Questions and Predictions on a Two-Helix Minibinder for a DUF2147 Domain Protein

The target is a DUF2147 domain-containing protein from Chitinophagales bacterium; the sequence shown may be one domain of it.

Target sequence: MRRLLVIVFLTFYLMAAKAQTYSDAVTGVWISGEGDGKIEVYKTGNKYFGKITWLKEPDDPDTGKPKLDDENPNDDLQNKPVLGLVVLKNFVFADGFWQEGSIYDPANGRTYDCEMWLDGNNYLKIRGYWGFVYRTETWTRSR

The site lies on neighboring strands and the loops beside them. The strands supply Phe97, Gln99, Asp113, Glu115, Trp117, Arg127, Tyr129, Val133 and Tyr134, and the loops supply Asp95, Gly96, Gly131 and Phe132. It therefore offers aromatic surface, acidic spots and one prominent positive charge, Arg127.

The binder is a minibinder of 65 residues, two helices joined by a loop.

Starting design: MTLEERFEKTLTAALESLERAIKELNKVIAELPGDEAAITRETRSVVYVGASIIKIILDYLKKKQ

The two are predicted to dock like this:
Amino acid sequence: MRRLLVIVFLTFYLMAAKAQTYSDAVTGVWISGEGDGKIEVYKTGNKYFGKITWLKEPDDPDTGKPKLDDENPNDDLQNKPVLGLVVLKNFVFADGFWQEGSIYDPANGRTYDCEMWLDGNNYLKIRGYWGFVYRTETWTRSR
Amino acid sequence: MTLEERFEKTLTAALESLERAIKELNKVIAELPGDEAAITRETRSVVYVGASIIKIILDYLKKKQ
């Protein structure tokens, strides 16, 4: 009885640890689909977020200064740098993938409903929705 | 009930049915092997777009009332 109960509890603990480990598999640094940026995916509470940590072209060629989030629909935010911007927000892990989140594209100031899933450990599929269309990008793990 | 009210009620019921289908498709995707999960995920995305279109129509109807 006591040894069986210990085995049952240990089995549940290992299953719970595996589930937590897989839900955290999205964390790390990802190279965007065109290779022009790196996004660090991280967990805060029960939700996942992503911030731009590197840009291939970090400076505006016209001004020589850091690129700004100048397409942001909120005028108060238009002077914030693109580098360090949180572009993935509020994803929750359920049913084997990260869902109910959003992706913000600073190039056009648009936010898309978004979900993500892994194709192996090194490929992250990002699916964004806008009106009648959806598109899937593949990001590659950097580290 | 007005024609517009009947239309809005029908669209609301359709939206609820599509949202339930999405939840069931999520579970199926989680249990299927790679290729079958991928096909089912495309089906889910089509349903998701359909639900989004209904939401847009319903929002328009609410603003016109």

In the starting design, helix 1 touches the target lightly: binder Asn26 packs against target Asp95 and Phe97, and Ala30 against Asp95. Helix 2 does more. Its Arg41 packs on Trp117, Glu42 forms a salt bridge with Arg127 and a hydrogen bond with Tyr134, and Arg44 pairs with Glu115 while resting on Phe97. Ser45 hydrogen-bonds to Arg127 and Tyr129, Tyr48 hydrogen-bonds to Asp113, and Val49 packs on Tyr129 and Phe132.

Both the structures and the outcomes here are computed at the binding interface, not measured. Each candidate is compared with the reference, the best design so far, and its mutations are kept only if it becomes the new reference.

1. Should I prioritize S45T/Y48R/L61I when choosing which binders to make? Prediction: No, deprioritize it; modelled binding falls by a large margin, and the reference stays. In the reference, Ser45 hydrogen-bonds to target Arg127 and Tyr129, Tyr48 hydrogen-bonds to Asp113, and Leu61 has no steady contact. The candidate's interface is not modelled reliably, so its new contacts cannot be read. Thr resembles Ser, and Arg could suit acidic Asp113, so the size of the drop remains unexplained.

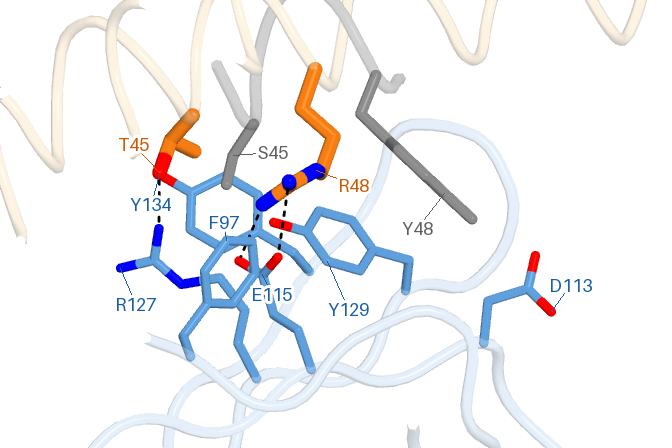
Close-up of S45T/Y48R with the old side chains in gray, the new ones in orange and target residues Asp113, Arg127, Tyr129 and Tyr134 among those in blue. Here and below, any dashes link polar atoms that lie close in one sampled model; the text counts only contacts that most of the models share.

2. Can the E4K/A37S/Y48R variant out-bind the running best? Prediction: No, it falls short; computed binding is plainly worse, and the reference is kept. Binder Arg48 exchanges Tyr48's hydrogen bond to target Asp113 for salt bridges with Asp113 and Glu115, and still packs on Tyr129. Positions 4 and 37 have no steady target contact before or after. The visible contacts look favorable, so they do not account for the loss.

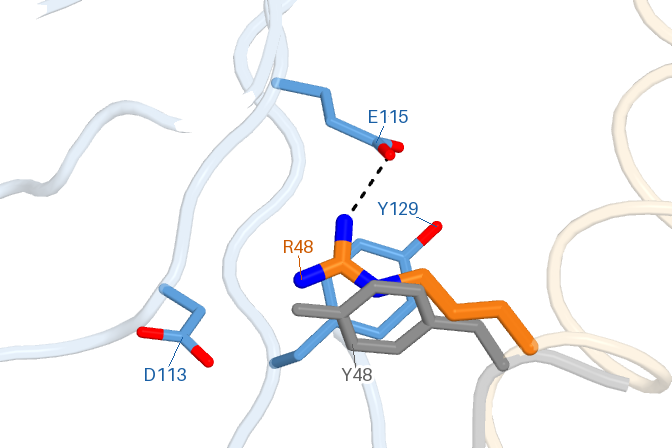
Close-up of Y48R with target residues Asp113, Glu115 and Tyr129.

3. Could you kindly advise me whether N26Q/E42R/I53V weakens or strengthens the grip of this binder on the target? Prediction: It weakens it, and by a lot in the model; the reference is unchanged. Before the mutations, binder Asn26 packs on target Asp95 and Phe97, Glu42 pairs with Arg127, and Ile53 only grazes Phe132. Afterwards the predicted docking is too uncertain to read. A likely contributor is E42R, which sets a positive side chain near the positive Arg127, though the three mutations are not separated.

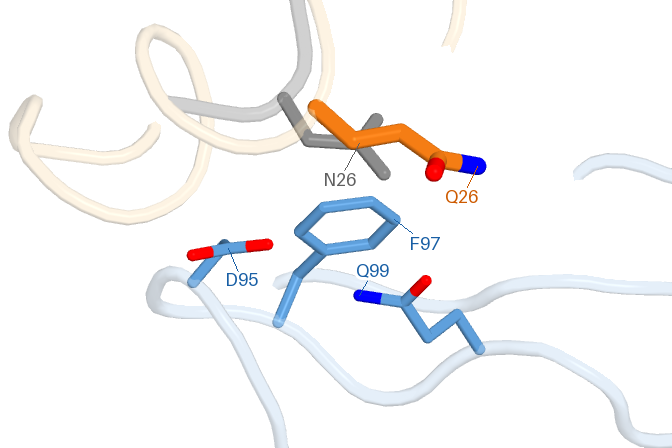
Close-up of N26Q laid onto the earlier design's pose, with target residues Asp95, Phe97 and Gln99.

4. Does the M1E/N26G/S45T variant outperform the running best at binding? Prediction: No, they perform alike in the model, and the reference stays in place. Binder Gly26 keeps only a faint touch on target Asp95 and Phe97, while Thr45 retains Ser45's hydrogen bonds to Arg127 and Tyr129. Position 1 touches nothing steadily. Elsewhere, Ser52 gains a hydrogen bond to the backbone of Gly131, while Glu42 loses its hydrogen bond to Tyr134 and Val49 its packing on Tyr129. These gains and losses may roughly cancel.

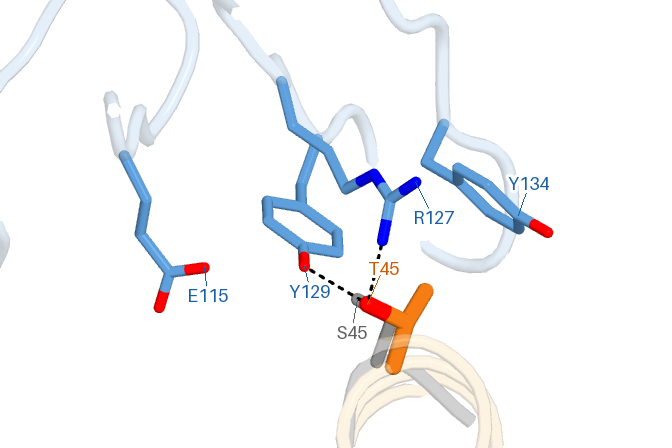
Close-up of S45T with target residues Glu115, Arg127, Tyr129 and Tyr134.

5. Predict the direction in which N26I/S45T/Y48R shifts affinity for the target. Prediction: Upward; affinity likely rises, by a plain margin, and this candidate becomes the new reference. The binder shifts its pose. Ile26 loses Asn26's contacts with target Asp95 and Phe97, but Thr10, Ala13 and Ala14 of helix 1 now pack on Phe132. Thr45 keeps the hydrogen bonds to Arg127 and Tyr129, and Arg48 forms a salt bridge with Asp113. Val49 leaves Tyr129 and Phe132, and Glu42 loses its hydrogen bond to Tyr134. The added nonpolar contact around Phe132 plausibly helps, but no single mutation can be credited.

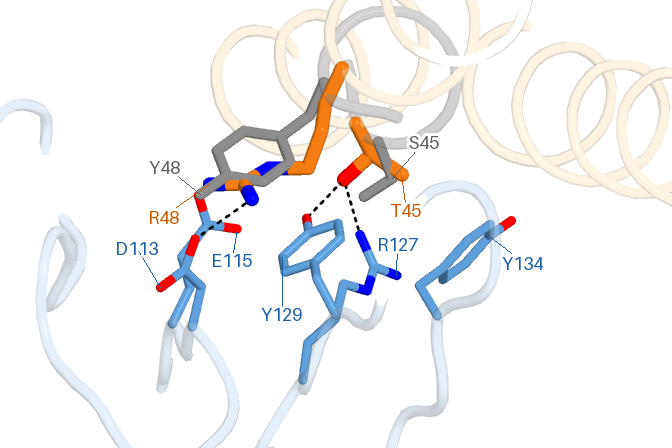
Close-up of S45T/Y48R with target residues Asp113, Glu115, Arg127, Tyr129 and Tyr134.

6. Pick the right word for the A14Q/A37F/S52D variant's binding: stronger or weaker? Prediction: Weaker, by a large modelled margin; the reference holds. In it, binder Ala14 and Ser52 pack on target Phe132, and Ala37 packs on Gly96. The candidate gives no dependable interface to compare. Phe is far bulkier than Ala and may crowd the spot beside Gly96, but the other two mutations could matter as much.

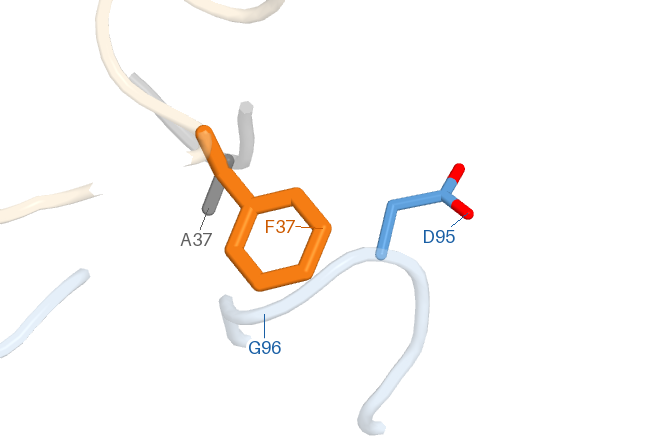
Close-up of A37F with target residues Asp95 and Gly96.

7. Should I prioritize A21W/A37Q/T40H when choosing which binders to make? Prediction: No, deprioritize it; expected binding falls sharply, and nothing is carried forward. In the reference, binder Ala21 packs on target Tyr134 and hydrogen-bonds to it through its own backbone. Ala37 packs on Gly96, and Thr40 only brushes Asp95 and Phe97. The new contacts cannot be trusted. One plausible problem is size: Trp needs much more room than the Ala it replaces next to Tyr134.

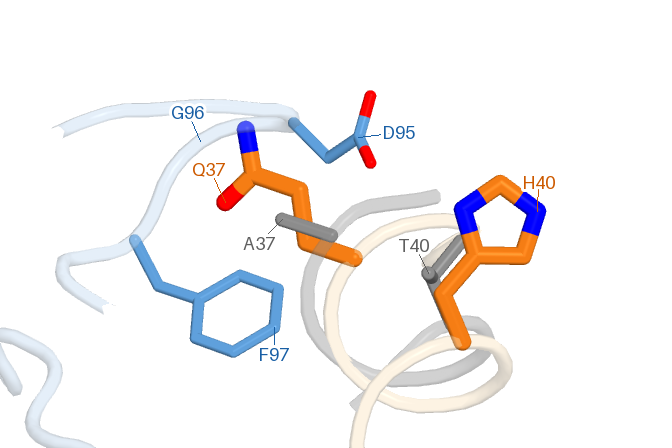
Close-up of A37Q/T40H with target residues Asp95, Gly96 and Phe97.

8. Can the A14I/A21I/E42M variant out-bind the running best? Prediction: No, it falls far short in the model, and the reference remains. Binder Ala14 sits on target Phe132, Ala21 on Tyr134, and Glu42 forms a salt bridge with Arg127. With the mutations, the model no longer places the interface with confidence. Met carries no charge and cannot replace Glu42's salt bridge, which may contribute, although the two larger Ile side chains arrive at the same time.

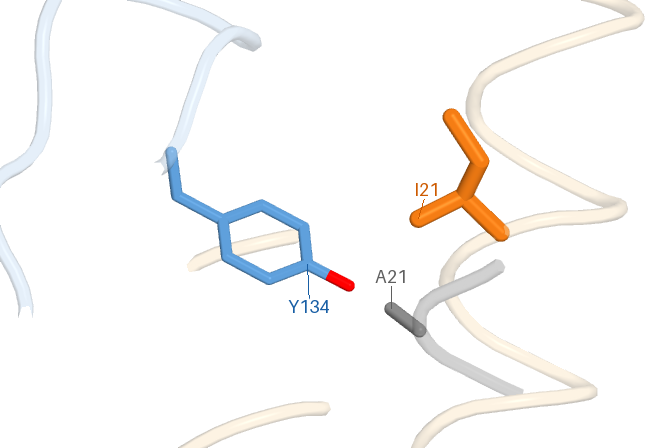
Close-up of A21I laid onto the earlier design's pose, with target residue Tyr134.

9. Could you kindly advise me whether T12S/R44H/V47A weakens or strengthens the grip of this binder on the target? Prediction: Neither, the modelled grip is essentially unchanged, and the reference is retained. Binder Arg44 hydrogen-bonds to target Gln99, whereas His44 makes only slight contact with Gln99 and Glu115. Positions 12 and 47 have no steady contact in either version. Thr10 also loses its packing on Phe132, while Glu24 gains packing on Tyr134. That gain may offset some of the loss.

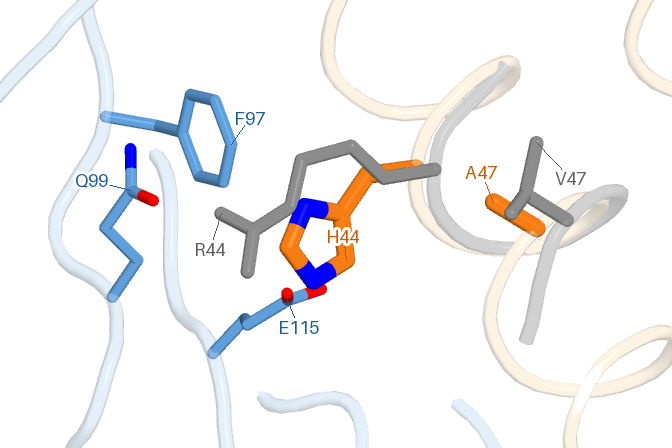
Close-up of R44H/V47A with target residues Phe97, Gln99 and Glu115.

10. Does the E24R/T45W/V49I variant outperform the running best at binding? Prediction: No, it underperforms by a large computed margin, so the reference stands. Binder Glu24 loses its salt bridge with target Arg127 on becoming Arg, though a hydrogen bond to Tyr134 remains. Trp45 packs on Tyr129, Phe132, Val133 and Tyr134 but gives up Thr45's hydrogen bonds. Ile49 moves from Tyr134 to Phe132, Ala21 loses Tyr134, and Arg48 exchanges Asp113 for Glu115. Placing Arg near Arg127 puts like charges together, a plausible part of the loss.

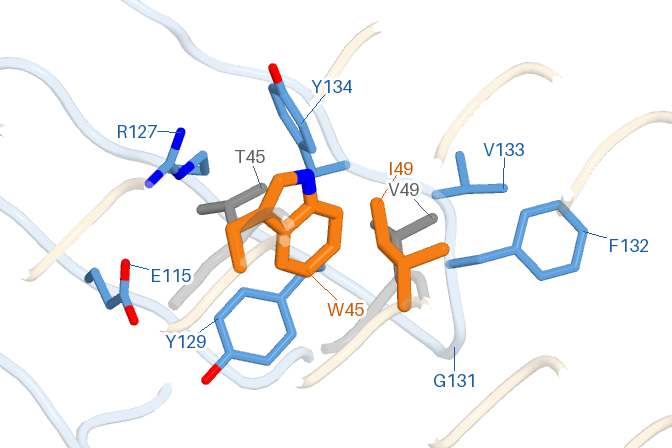
Close-up of T45W/V49I with target residues including Arg127, Tyr129, Phe132, Val133 and Tyr134.

11. Predict the direction in which R41A/E42L/S52E shifts affinity for the target. Prediction: Downward; affinity likely drops a long way, and the reference is not replaced. Binder Arg41 packs on target Phe97 and Trp117 despite lying near the like-charged Arg127, Glu42 pairs with Arg127, and Ser52 packs on Phe132. No trustworthy interface emerges after the changes. Leu42 cannot form a salt bridge with Arg127, a reasonable but unisolated explanation.

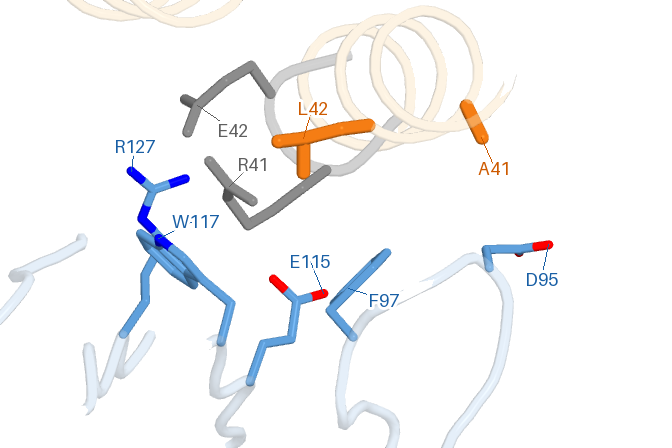
Close-up of R41A/E42L laid onto the earlier design's pose, with target residues Asp95, Phe97, Glu115, Trp117 and Arg127.

12. Pick the right word for the T10E/T45P/S52Q variant's binding: stronger or weaker? Prediction: Neither; about equal in the model, and the reference is kept. Binder Glu10 only skims target Phe132, and Ser17 loses its packing there. Pro45 gives up Thr45's hydrogen bonds but packs on Arg127, Tyr129 and Tyr134. Gln52 reaches Gly131 as well as Phe132, the backbone of Arg41 hydrogen-bonds to Arg127, and Arg44 packs on Phe97 and Glu115. These new contacts may compensate for the lost ones.

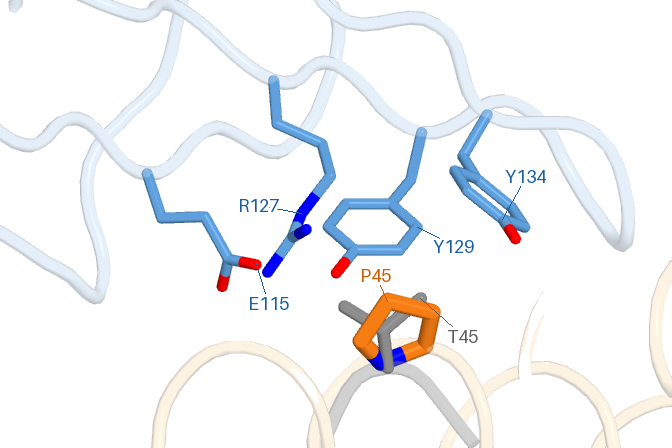
Close-up of T45P with target residues Glu115, Arg127, Tyr129 and Tyr134.

13. Should I prioritize T10V/A21V/R41Y when choosing which binders to make? Prediction: No, deprioritize it; predicted binding falls heavily, and the reference is unaltered. Binder Thr10 packs on target Phe132, Ala21 on Tyr134, and Arg41 on Phe97 and Trp117. The candidate's own contacts are too uncertain to describe. Val is larger than Ala, so it may fit poorly against Tyr134, but the loss could equally involve Arg41 or Thr10.

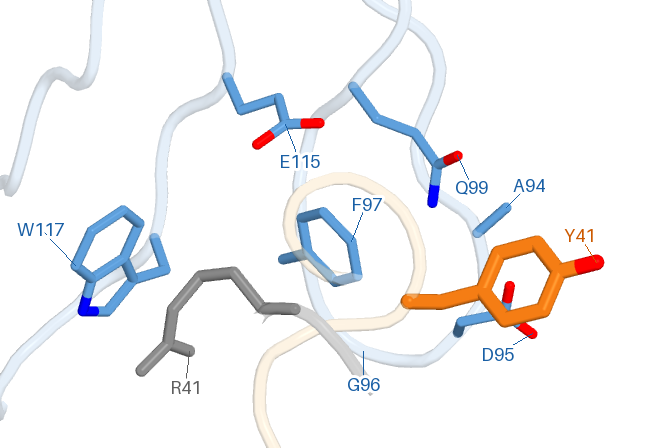
Close-up of R41Y laid onto the earlier design's pose, with target residues including Asp95, Phe97, Gln99, Glu115 and Trp117.

14. Can the S17N/R20K/R44Q variant out-bind the running best? Prediction: No, it falls well short in the model, and the reference persists. Binder Ser17 packs on target Phe132 and hydrogen-bonds to its backbone, Arg20 has only marginal contact with Tyr134, and Arg44 hydrogen-bonds to Gln99. The modelled interface becomes unreliable. Asn is larger than Ser and may disturb the contact at Phe132, though this remains a guess for three modest changes made together.

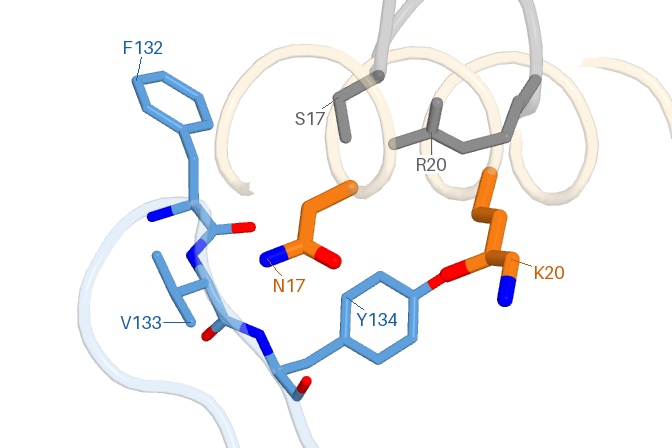
Close-up of S17N/R20K with target residues Phe132, Val133 and Tyr134.

15. Could you kindly advise me whether A13Y/A21L/T45M weakens or strengthens the grip of this binder on the target? Prediction: It weakens it severely, by computation, and the reference is untouched. Binder Tyr13 still packs on target Phe132 and Leu21 on Tyr134, but the backbone hydrogen bond at position 21 is gone. Met45 packs on Arg127, Tyr129 and Tyr134 without Thr45's hydrogen bonds. Val49 and Ile53 gain contact with Phe132, while Thr10 loses its own and Ser17 its hydrogen bond. The added bulk may displace better-placed polar contacts.

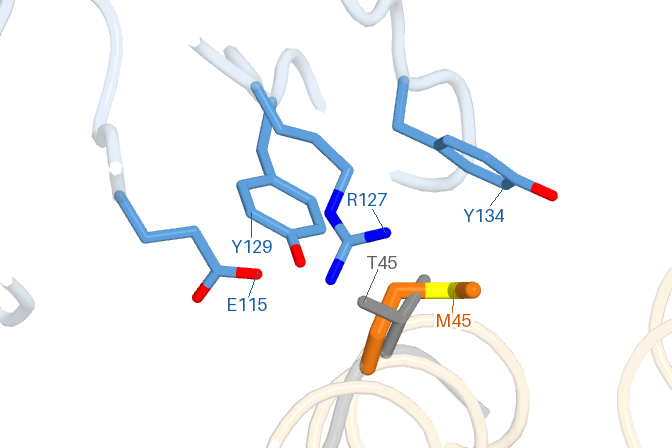
Close-up of T45M with target residues Glu115, Arg127, Tyr129 and Tyr134.

16. Does the A14G/A37G/S52N variant outperform the running best at binding? Prediction: No, it underperforms by a wide modelled margin, and the reference continues. Binder Asn52 packs on target Gly131 and Phe132 and hydrogen-bonds to the Gly131 backbone. Gly14, however, barely reaches Phe132, and Gly37 gives up its packing on Gly96 for faint touches on Asp95 and Phe97. Gly has no side chain to pack and tends to loosen helices, which may outweigh what Asn52 adds.

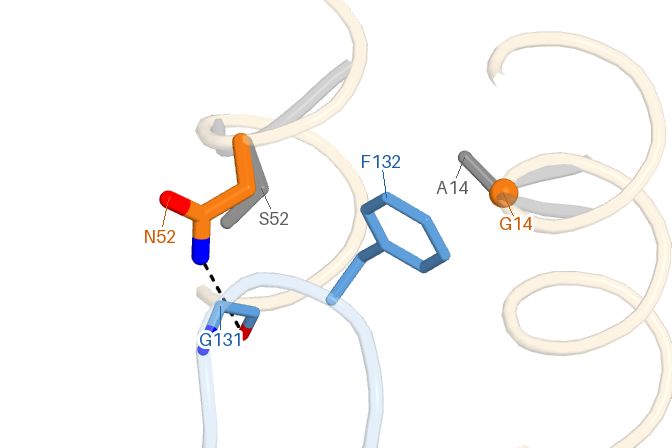
Close-up of S52N/A14G with target residues Gly131 and Phe132.

17. Predict the direction in which L32S/A37S/T40I shifts affinity for the target. Prediction: Upward; affinity likely rises, again plainly, and this candidate becomes the reference. Binder Ser37 keeps Ala37's packing on target Gly96 and adds hydrogen bonds to the backbone of Asp95 and Gly96. Ile40 packs on Asp95, where Thr40 had only slight contact. Position 32, in the loop, touches nothing steadily before or after. A small polar side chain suits exposed backbone, a likely benefit, but the mutations are not tested apart.

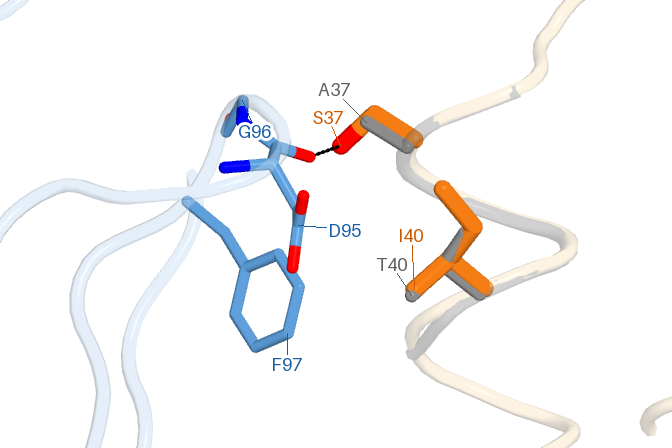
Close-up of A37S/T40I with target residues Asp95, Gly96 and Phe97.

18. Pick the right word for the T10N/E24V/R41F variant's binding: stronger or weaker? Prediction: Weaker, by a large computed margin; the reference stays. Binder Phe41 still packs on target Phe97 and Trp117, but Val24 loses Glu24's salt bridge with Arg127 and its contacts with Tyr134. Asn10 no longer touches Phe132. The pose shifts: Ala13 and Ala14 leave Phe132, Ser17 loses its hydrogen bond there, and Arg48 gains a salt bridge with Glu115. Losing the negative charge opposite Arg127 plausibly hurts, though it is not isolated.

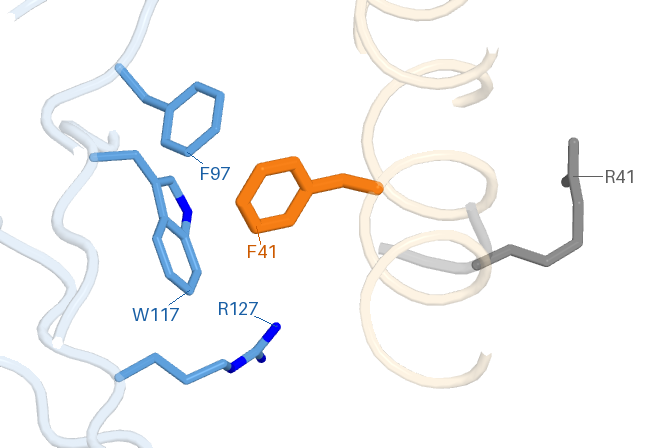
Close-up of R41F with the old binder laid onto the new pose, with target residues Phe97, Trp117 and Arg127.

The overall best is the candidate from question 17, which combines N26I/S45T/Y48R with L32S/A37S/T40I. Its predicted binding is far better than that of the starting design, and its modelled interface is confident.

Final design: MTLEERFEKTLTAALESLERAIKELIKVIAESPGDESAIIRETRTVVRVGASIIKIILDYLKKKQ

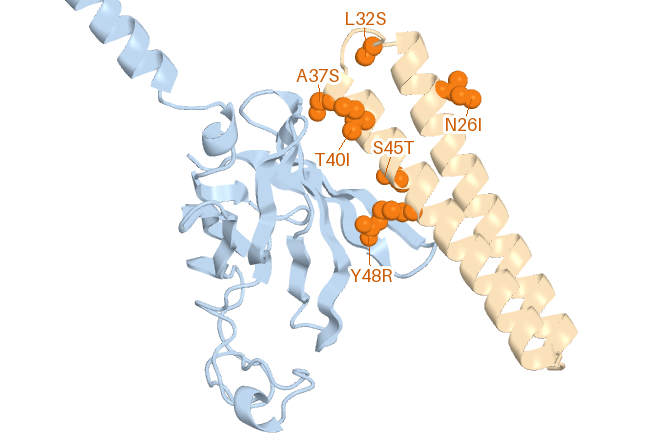
The whole final complex, with the target in pale blue, the binder in pale orange and the side chains that differ from the start as orange spheres.

What does this target want from a binder? The predictions favor two helices that share the work. On helix 1, Thr10, Ala13, Ala14 and Ser17 gather around target Phe132, and small residues look safest at 13, 14 and 17. Ala21 belongs beside Tyr134: Trp, Ile, Val and Leu there all appear in candidates predicted to be much weaker, though never alone.

Target Arg127 calls for negative charge. The predictions favor keeping Glu24 and Glu42, since every replacement tried at either position accompanies a large predicted loss. On helix 2, Arg41 is also worth keeping for its packing on Phe97 and Trp117, despite its like charge near Arg127; Ala, Tyr and Phe all accompany large losses.

Near Asp95 and Gly96, Ser37 with Ile40 is favored, while Phe, Gln and Gly at 37 appear only in weaker candidates. Ser37 also occurs in one weaker candidate, where it makes no steady contact, so its value seems to depend on the pose. The same caution applies to Arg48: it can pair with Asp113, yet it appears in both weaker and stronger candidates. Thr45 hydrogen-bonds well to Arg127 and Tyr129, but the near-equal result with Pro45 suggests those bonds are not indispensable. Position 44 tolerates His in one combination, and position 52 tolerates Gln, whereas Asp and Glu at 52 accompany large losses.

Overall, the predictions favor small side chains against Phe132 and Tyr134, acids facing Arg127, and polar groups that reach exposed backbone. They advise against bulk at 21, lost or reversed charge at 24 and 42, and judging any mutation apart from its companions.